The target is a KilA-N domain protein from Bacteroides: MAELRILDFNGTQVSFVVGGRTVLVCVSELSKSLTKAQQPSRWLATKQAKELIRQISQMKRIQVESLVNVRHGGVINGTWMYAEVAVAYAKWLSPEIGKNCSEGIKEVIGVKTSK

The starting binder is an antibody Fv: VH: QVQLVQSGAEVKKPGSSVKVSCKASGGSISDFQLSWVRQAPGQGLEWMGWIITSQELVNYAQKFQGRVIITADESSNTAYMELNSLKSEDTAVYYCAKRYQDSDDSDPLSVGYALDIWGQGTMVTVSS VL: DIVLTQTPLSLPVSLGDQASISCRSSQSLVDSKGNNALHWYLQKPGQSPKLLIYKASNRASGVPDRFSGSGSGTDFTLKISRVEAEDLGVYFCSQNIRISTTTFGAGTKLELK

Predicted complex (target, then binder):
Amino acid sequence: MAELRILDFNGTQVSFVVGGRTVLVCVSELSKSLTKAQQPSRWLATKQAKELIRQISQMKRIQVESLVNVRHGGVINGTWMYAEVAVAYAKWLSPEIGKNCSEGIKEVIGVKTSK
Amino acid sequence: QVQLVQSGAEVKKPGSSVKVSCKASGGSISDFQLSWVRQAPGQGLEWMGWIITSQELVNYAQKFQGRVIITADESSNTAYMELNSLKSEDTAVYYCAKRYQDSDDSDPLSVGYALDIWGQGTMVTVSS
Amino acid sequence: DIVLTQTPLSLPVSLGDQASISCRSSQSLVDSKGNNALHWYLQKPGQSPKLLIYKASNRASGVPDRFSGSGSGTDFTLKISRVEAEDLGVYFCSQNIRISTTTFGAGTKLELK
């Protein structure tokens, strides 16, 4: 059973799906108000992104096609990425967006500080 | 026509947990979104979360995040809501309710549809 | 969070009166299809809520035509043209413009003078 979480970062809502130890991020929501050159498809086309995704695929033993998923039906439409891939894309957009994505992932997996 | 029948009233001590059941008939719980809503005595309605069994997906209200667990068992056509770490302010009637959705709307995450069928309610009393 | 403010909180009536209940939203409830994600429920004493009006103005199945809903955006009204004894209870408005934030108004108790 996966959990849908929606977090707000300065008026921008970002969707997360949390299932067991995996987190998917709807990264197209991070870039919806940004330029065409900043969309997920443009980053995915870069040599740096392709190499990073290939390395993550090898380390996690997950097929490349499963690390990035474009959805047109069912759960919220958009480009969904595994947490590590999503953070790399978010950092490519800006340091602030990268920080928000990283904080959102920690929030939805329940990383606790001393409380 | 769908009907929702809930488990009976419960009395619980602070710190314990409660699990309320909601059995559907006249339709499959896999065919619709099911919400849990509570009402403290003399007060208004408070949404707790929903489950979409066919998508294996849940969503919780932030107030209940970390304390509520919503599940379903398709074989018994029954949904469950478990509330942990109970406090006296959790004393309330707990309802399950089915979301209406037009048959030609295939998006299980469509917004703006009302809750058309409600269970009879389950009173949960939390007292020392 | 989207806040729904109902007025009045208590509405004393005589049978046969016209009744009007207001629900105001802190944000627009118009979705991308132009529908208002605002609904009205009646909860009679000792009963579960029952749907009366969905998407601001549509009567649910079996609801008498003396009930009507109107409004759009942030301001909504439920009217009962001729109150009957079976109409007594608490009326709630509800919004679900977003998938994760369903809220309810505090309720309006319709009661005999």

The site centers on the target's N-terminal strand, with a loop carrying Gly74, Val75 and Ile76 nearby. Heavy-chain Glu56 and Val58, in CDR-H2, form backbone hydrogen bonds with the strand, CDR-H3 rests against the loop, and CDR-L3 reaches target Ile6. Numbering is sequential along each chain. All structures and effects on binding here are computed, not measured.

Would a candidate with heavy-chain Y100E, S103D and P108L and light-chain I97V bind better or worse than the starting design?

Result: Neither; predicted binding is about the same, so the starting design stays. Heavy-chain Pro108 lies against target Gly74 and leucine gives that up, suggesting the contact is dispensable. The other positions make no lasting contact before or after.

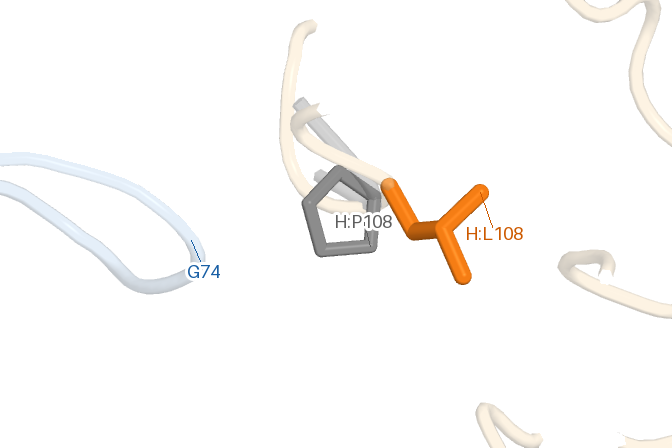
Heavy-chain P108L beside target Gly74, with the old side chain gray, the new one orange and the target blue. Dashes in these pictures mark polar contacts in a single prediction; some don't hold up in repeat predictions, and the text doesn't count them.

Is it true that heavy-chain I51W, E56Q and D107Y would impair recognition?

Result: True; predicted recognition suffers badly. In the running best, heavy-chain Ile51 and Glu56 sit against target Met1, while heavy-chain Asp107 grazes target Gly74. The candidate cannot be placed reliably, so crowding by the bulky tryptophan is only a guess.

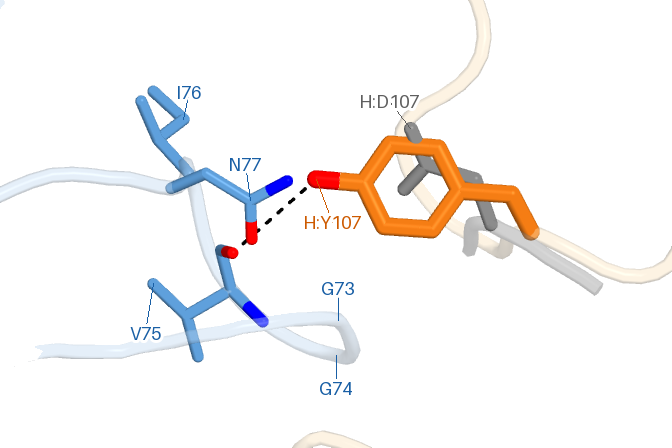
Heavy-chain D107Y with the target stretch from Gly73 to Asn77.

Do heavy-chain W50F and Q55L with light-chain R98S and I99F do anything to binding?

Result: Yes, they are predicted to weaken it sharply. Heavy-chain Trp50 had covered target Leu4, and the other three had only brushed the target. A smaller ring may cover that leucine less well, but with no trustworthy model of the complex, no single change can be blamed.

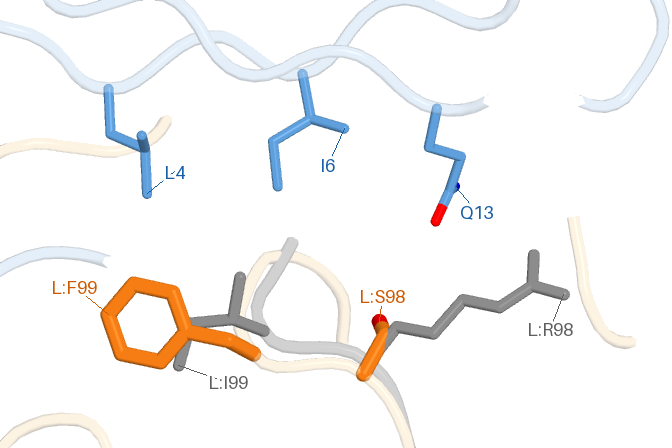
Light-chain I99F and R98S overlaid on the earlier pose, near target Leu4, Ile6 and Gln13.

How does a candidate with heavy-chain Y100R and P108R compare with the running best?

Result: It is expected to outperform it, and both changes carry forward. Neither arginine holds a steady contact, and the proline's contact with target Gly74 goes. Elsewhere, heavy-chain Leu57 gains target Val75 and light-chain Ile99 gains target Ile6, so the benefit may come indirectly through hydrophobic packing.

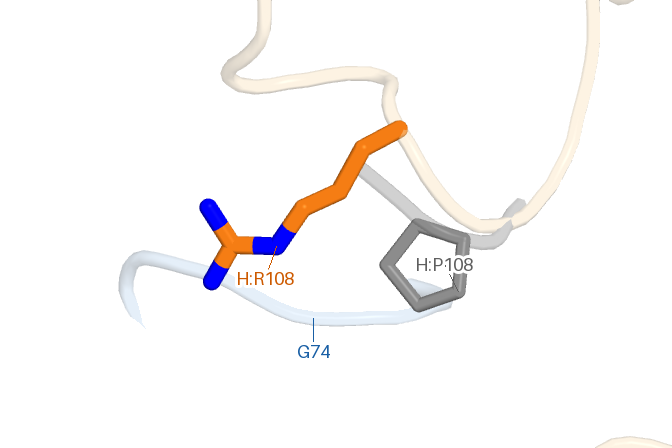
Heavy-chain P108R next to target Gly74.

Does a candidate with heavy-chain R99K and S106R and light-chain S100D bind the target better or worse than the running best?

Result: Better; modelled binding improves, and this becomes the running best. Light-chain Ser100 has by now slipped from target Ile6, and aspartate takes up that contact, while light-chain Ile99 trades target Ile6 for Val75. Neither new heavy-chain residue engages the target. Aspartate is an unusual partner for isoleucine, so it may help by shaping CDR-L3.

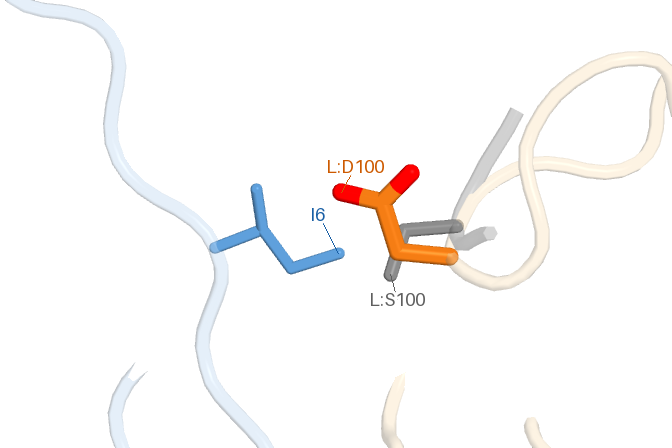
Light-chain S100D next to target Ile6.

Heavy-chain Q55K with light-chain D100S would impair recognition: true or false?

Result: True; computed recognition falls. Heavy-chain Gln55 hydrogen-bonds to target Arg71 in the running best. Lysine loses that bond and may be repelled by the arginine. The light-chain serine still touches target Ile6, though removing aspartate could also contribute.

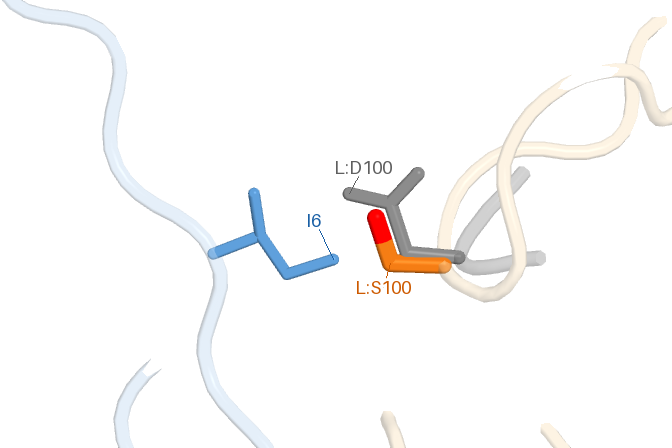
Light-chain D100S beside target Ile6.

Do light-chain R98Y, I99L and D100V affect binding at all?

Result: Yes, predicted binding drops steeply, and no dependable pose emerges. Light-chain Arg98 had formed a salt bridge with target Asp8 and leaned on target Gln13, while its two neighbors covered target Leu4, Ile6, Val75 and Ile76. Tyrosine cannot replace the charge pairing, which is one plausible cause.

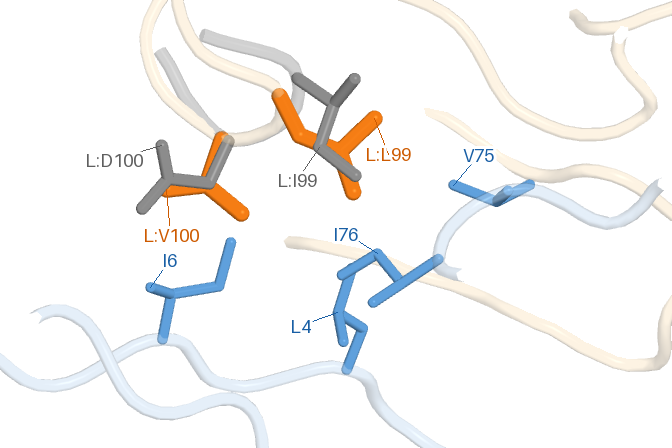
Light-chain I99L and D100V overlaid on the earlier pose, with target Leu4, Ile6, Val75 and Ile76.

How do heavy-chain I51V, E56K and L57G with light-chain I99L measure up against the running best?

Result: They are expected to fall far short. Heavy-chain Leu57 had nestled among target Ala2, Leu4, Val17 and Val75, and glycine has no side chain to fill that hydrophobic space. The other changes also alter contacting residues, and the candidate has no reliable pose, so the blame may be shared.

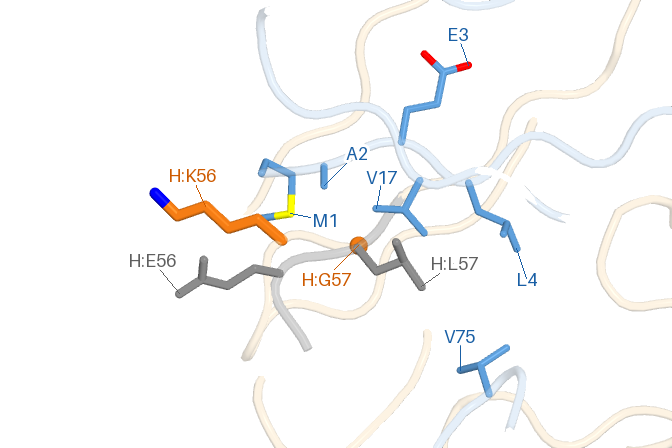
Heavy-chain L57G and E56K overlaid on the earlier pose, with target Met1 to Leu4, Val17 and Val75.

Is binding better or worse with heavy-chain I29L and L109N and light-chain I97L?

Result: Better; predicted binding rises, and all three are kept. Heavy-chain Leu109 had only skimmed target Gly74, and none of the new residues touches the target consistently. The contacts do not explain this gain.

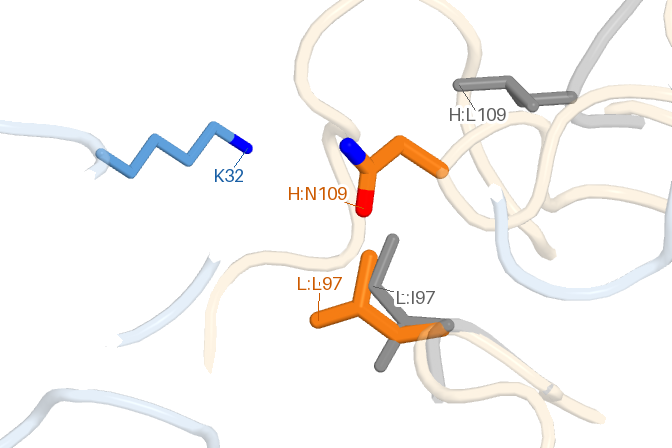
Heavy-chain L109N and light-chain I97L with the designs superimposed, showing target Lys32.

Is it true that heavy-chain R106K and D107N with light-chain I99Y would hurt recognition?

Result: True; modelled recognition is far poorer. Light-chain Ile99 only grazes target Leu4, Ile6 and Val75 at this stage, whereas tyrosine presses against them and hydrogen-bonds to target Ser15 and Glu29. Heavy-chain Asn107 also gains target Gly73 and Gly74. These additions leave the loss unexplained, a reminder that a busier interface can fare worse.

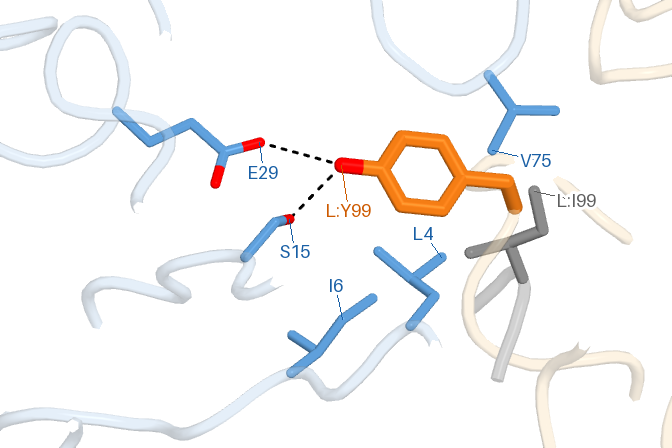
Light-chain I99Y among target Leu4, Ile6, Ser15, Glu29 and Val75.

Does pairing heavy-chain R106S with light-chain D100S do anything to binding?

Result: Yes, it is predicted to weaken it. Both changes restore starting serines. Heavy-chain position 106 has no stable contact either way, and light-chain position 100 keeps target Ile6, so the cause is unclear; charge or loop shape may matter.

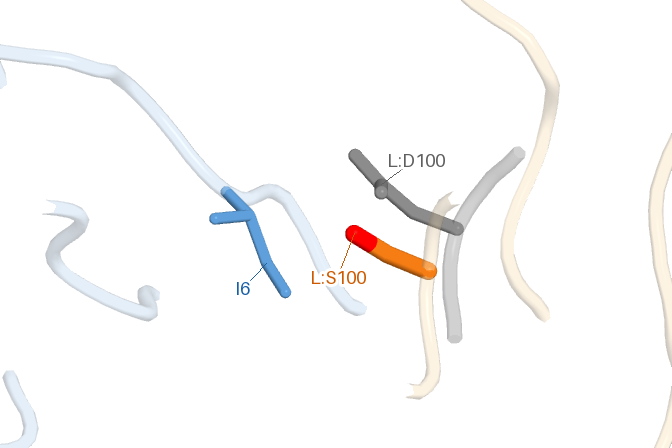
Light-chain D100S shown with target Ile6.

How does a candidate with heavy-chain Q55Y and E56Y and light-chain D100Y fare against the running best?

Result: It is expected to underperform by a wide margin. The tyrosines add packing against target Val75, Met1 and Gln13, respectively, and the backbone bond to target Ala2 survives. Losing two negative charges, or accommodating three large rings, may cost more than that packing returns.

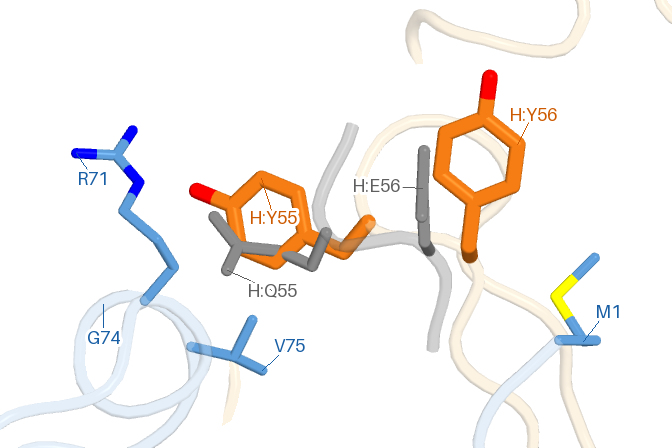
Heavy-chain E56Y and Q55Y with target Met1, Arg71, Gly74 and Val75.

Would a candidate carrying heavy-chain L57M and R108L bind better or worse than the running best?

Result: Worse; computed binding drops. Methionine keeps the leucine's contacts with target Leu4 and Val17 but exchanges target Ala2 for Val75, and heavy-chain position 108 loses its faint touch on target Val75. Branched leucine may fit more snugly than flexible methionine, though the two changes are not separated.

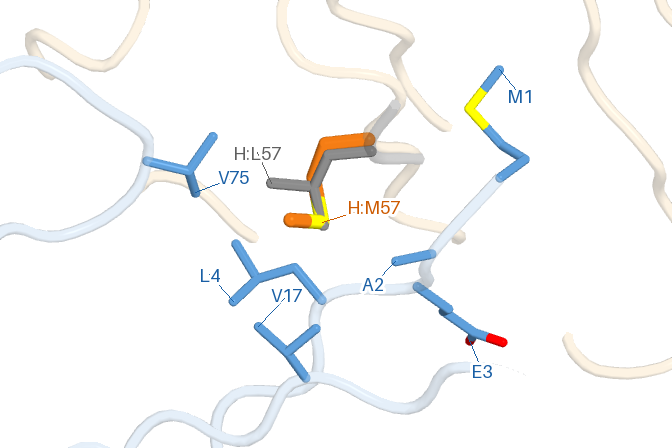
Heavy-chain L57M with target Met1 to Leu4, Val17 and Val75.

Heavy-chain N59L, R108Y and N109G with light-chain S32K would impair recognition: true or false?

Result: False; predicted recognition improves, and all four are kept. Heavy-chain Asn59 had hydrogen-bonded to the backbone of target Leu4, and leucine instead packs against that residue, a plausible hydrophobic match. Heavy-chain Tyr108 and Gly109 only brush the target loop, light-chain Lys32 makes no lasting contact, and light-chain Ile99 settles onto target Ile6. The credit belongs to the group.

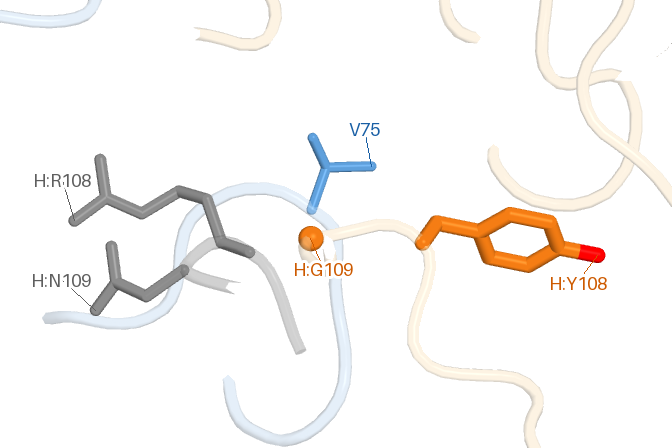
Heavy-chain R108Y and N109G with the designs superimposed, near target Val75.

That candidate is the best overall, with predicted binding far better than the start: VH: QVQLVQSGAEVKKPGSSVKVSCKASGGSLSDFQLSWVRQAPGQGLEWMGWIITSQELVLYAQKFQGRVIITADESSNTAYMELNSLKSEDTAVYYCAKKRQDSDDRDYGSVGYALDIWGQGTMVTVSS VL: DIVLTQTPLSLPVSLGDQASISCRSSQSLVDKKGNNALHWYLQKPGQSPKLLIYKASNRASGVPDRFSGSGSGTDFTLKISRVEAEDLGVYFCSQNLRIDTTTFGAGTKLELK

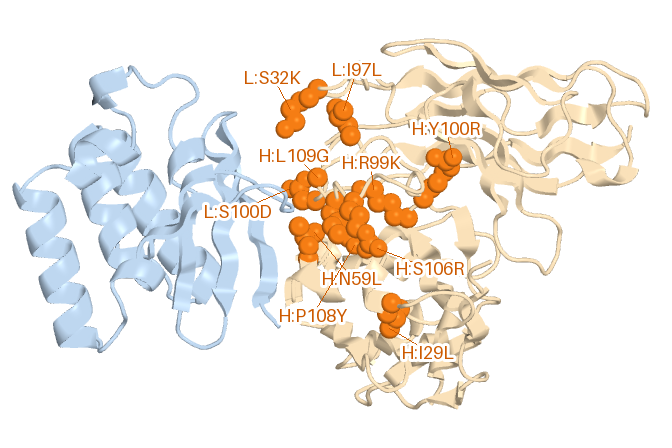
The whole final complex, with the target pale blue, the binder pale orange and side chains that differ from the start as orange spheres.

The predictions favor a binder that pairs with the target's N-terminal strand through the backbone of heavy-chain Glu56 and Val58, then surrounds it with hydrophobic side chains. Heavy-chain Trp50, Leu57 and Leu59 gather around target Leu4, and heavy-chain Ile51 meets target Met1. Heavy-chain Tyr60 packs against target Glu3, which also takes a hydrogen bond from heavy-chain Gln65. On the light chain, the favored pattern is polar Arg98 at target Gln13, aliphatic Ile99 against target Ile6 and Ile76, and small, acidic Asp100 beside target Ile6.

CDR-H3 tolerates considerable change, particularly at heavy-chain positions 108 and 109. The predictions argue against replacing heavy-chain Gln55, Glu56 or Leu57, or disturbing that light-chain trio, even with aromatics that add contacts. Because every candidate combines changes, these preferences are firmer for each patch than for any single residue.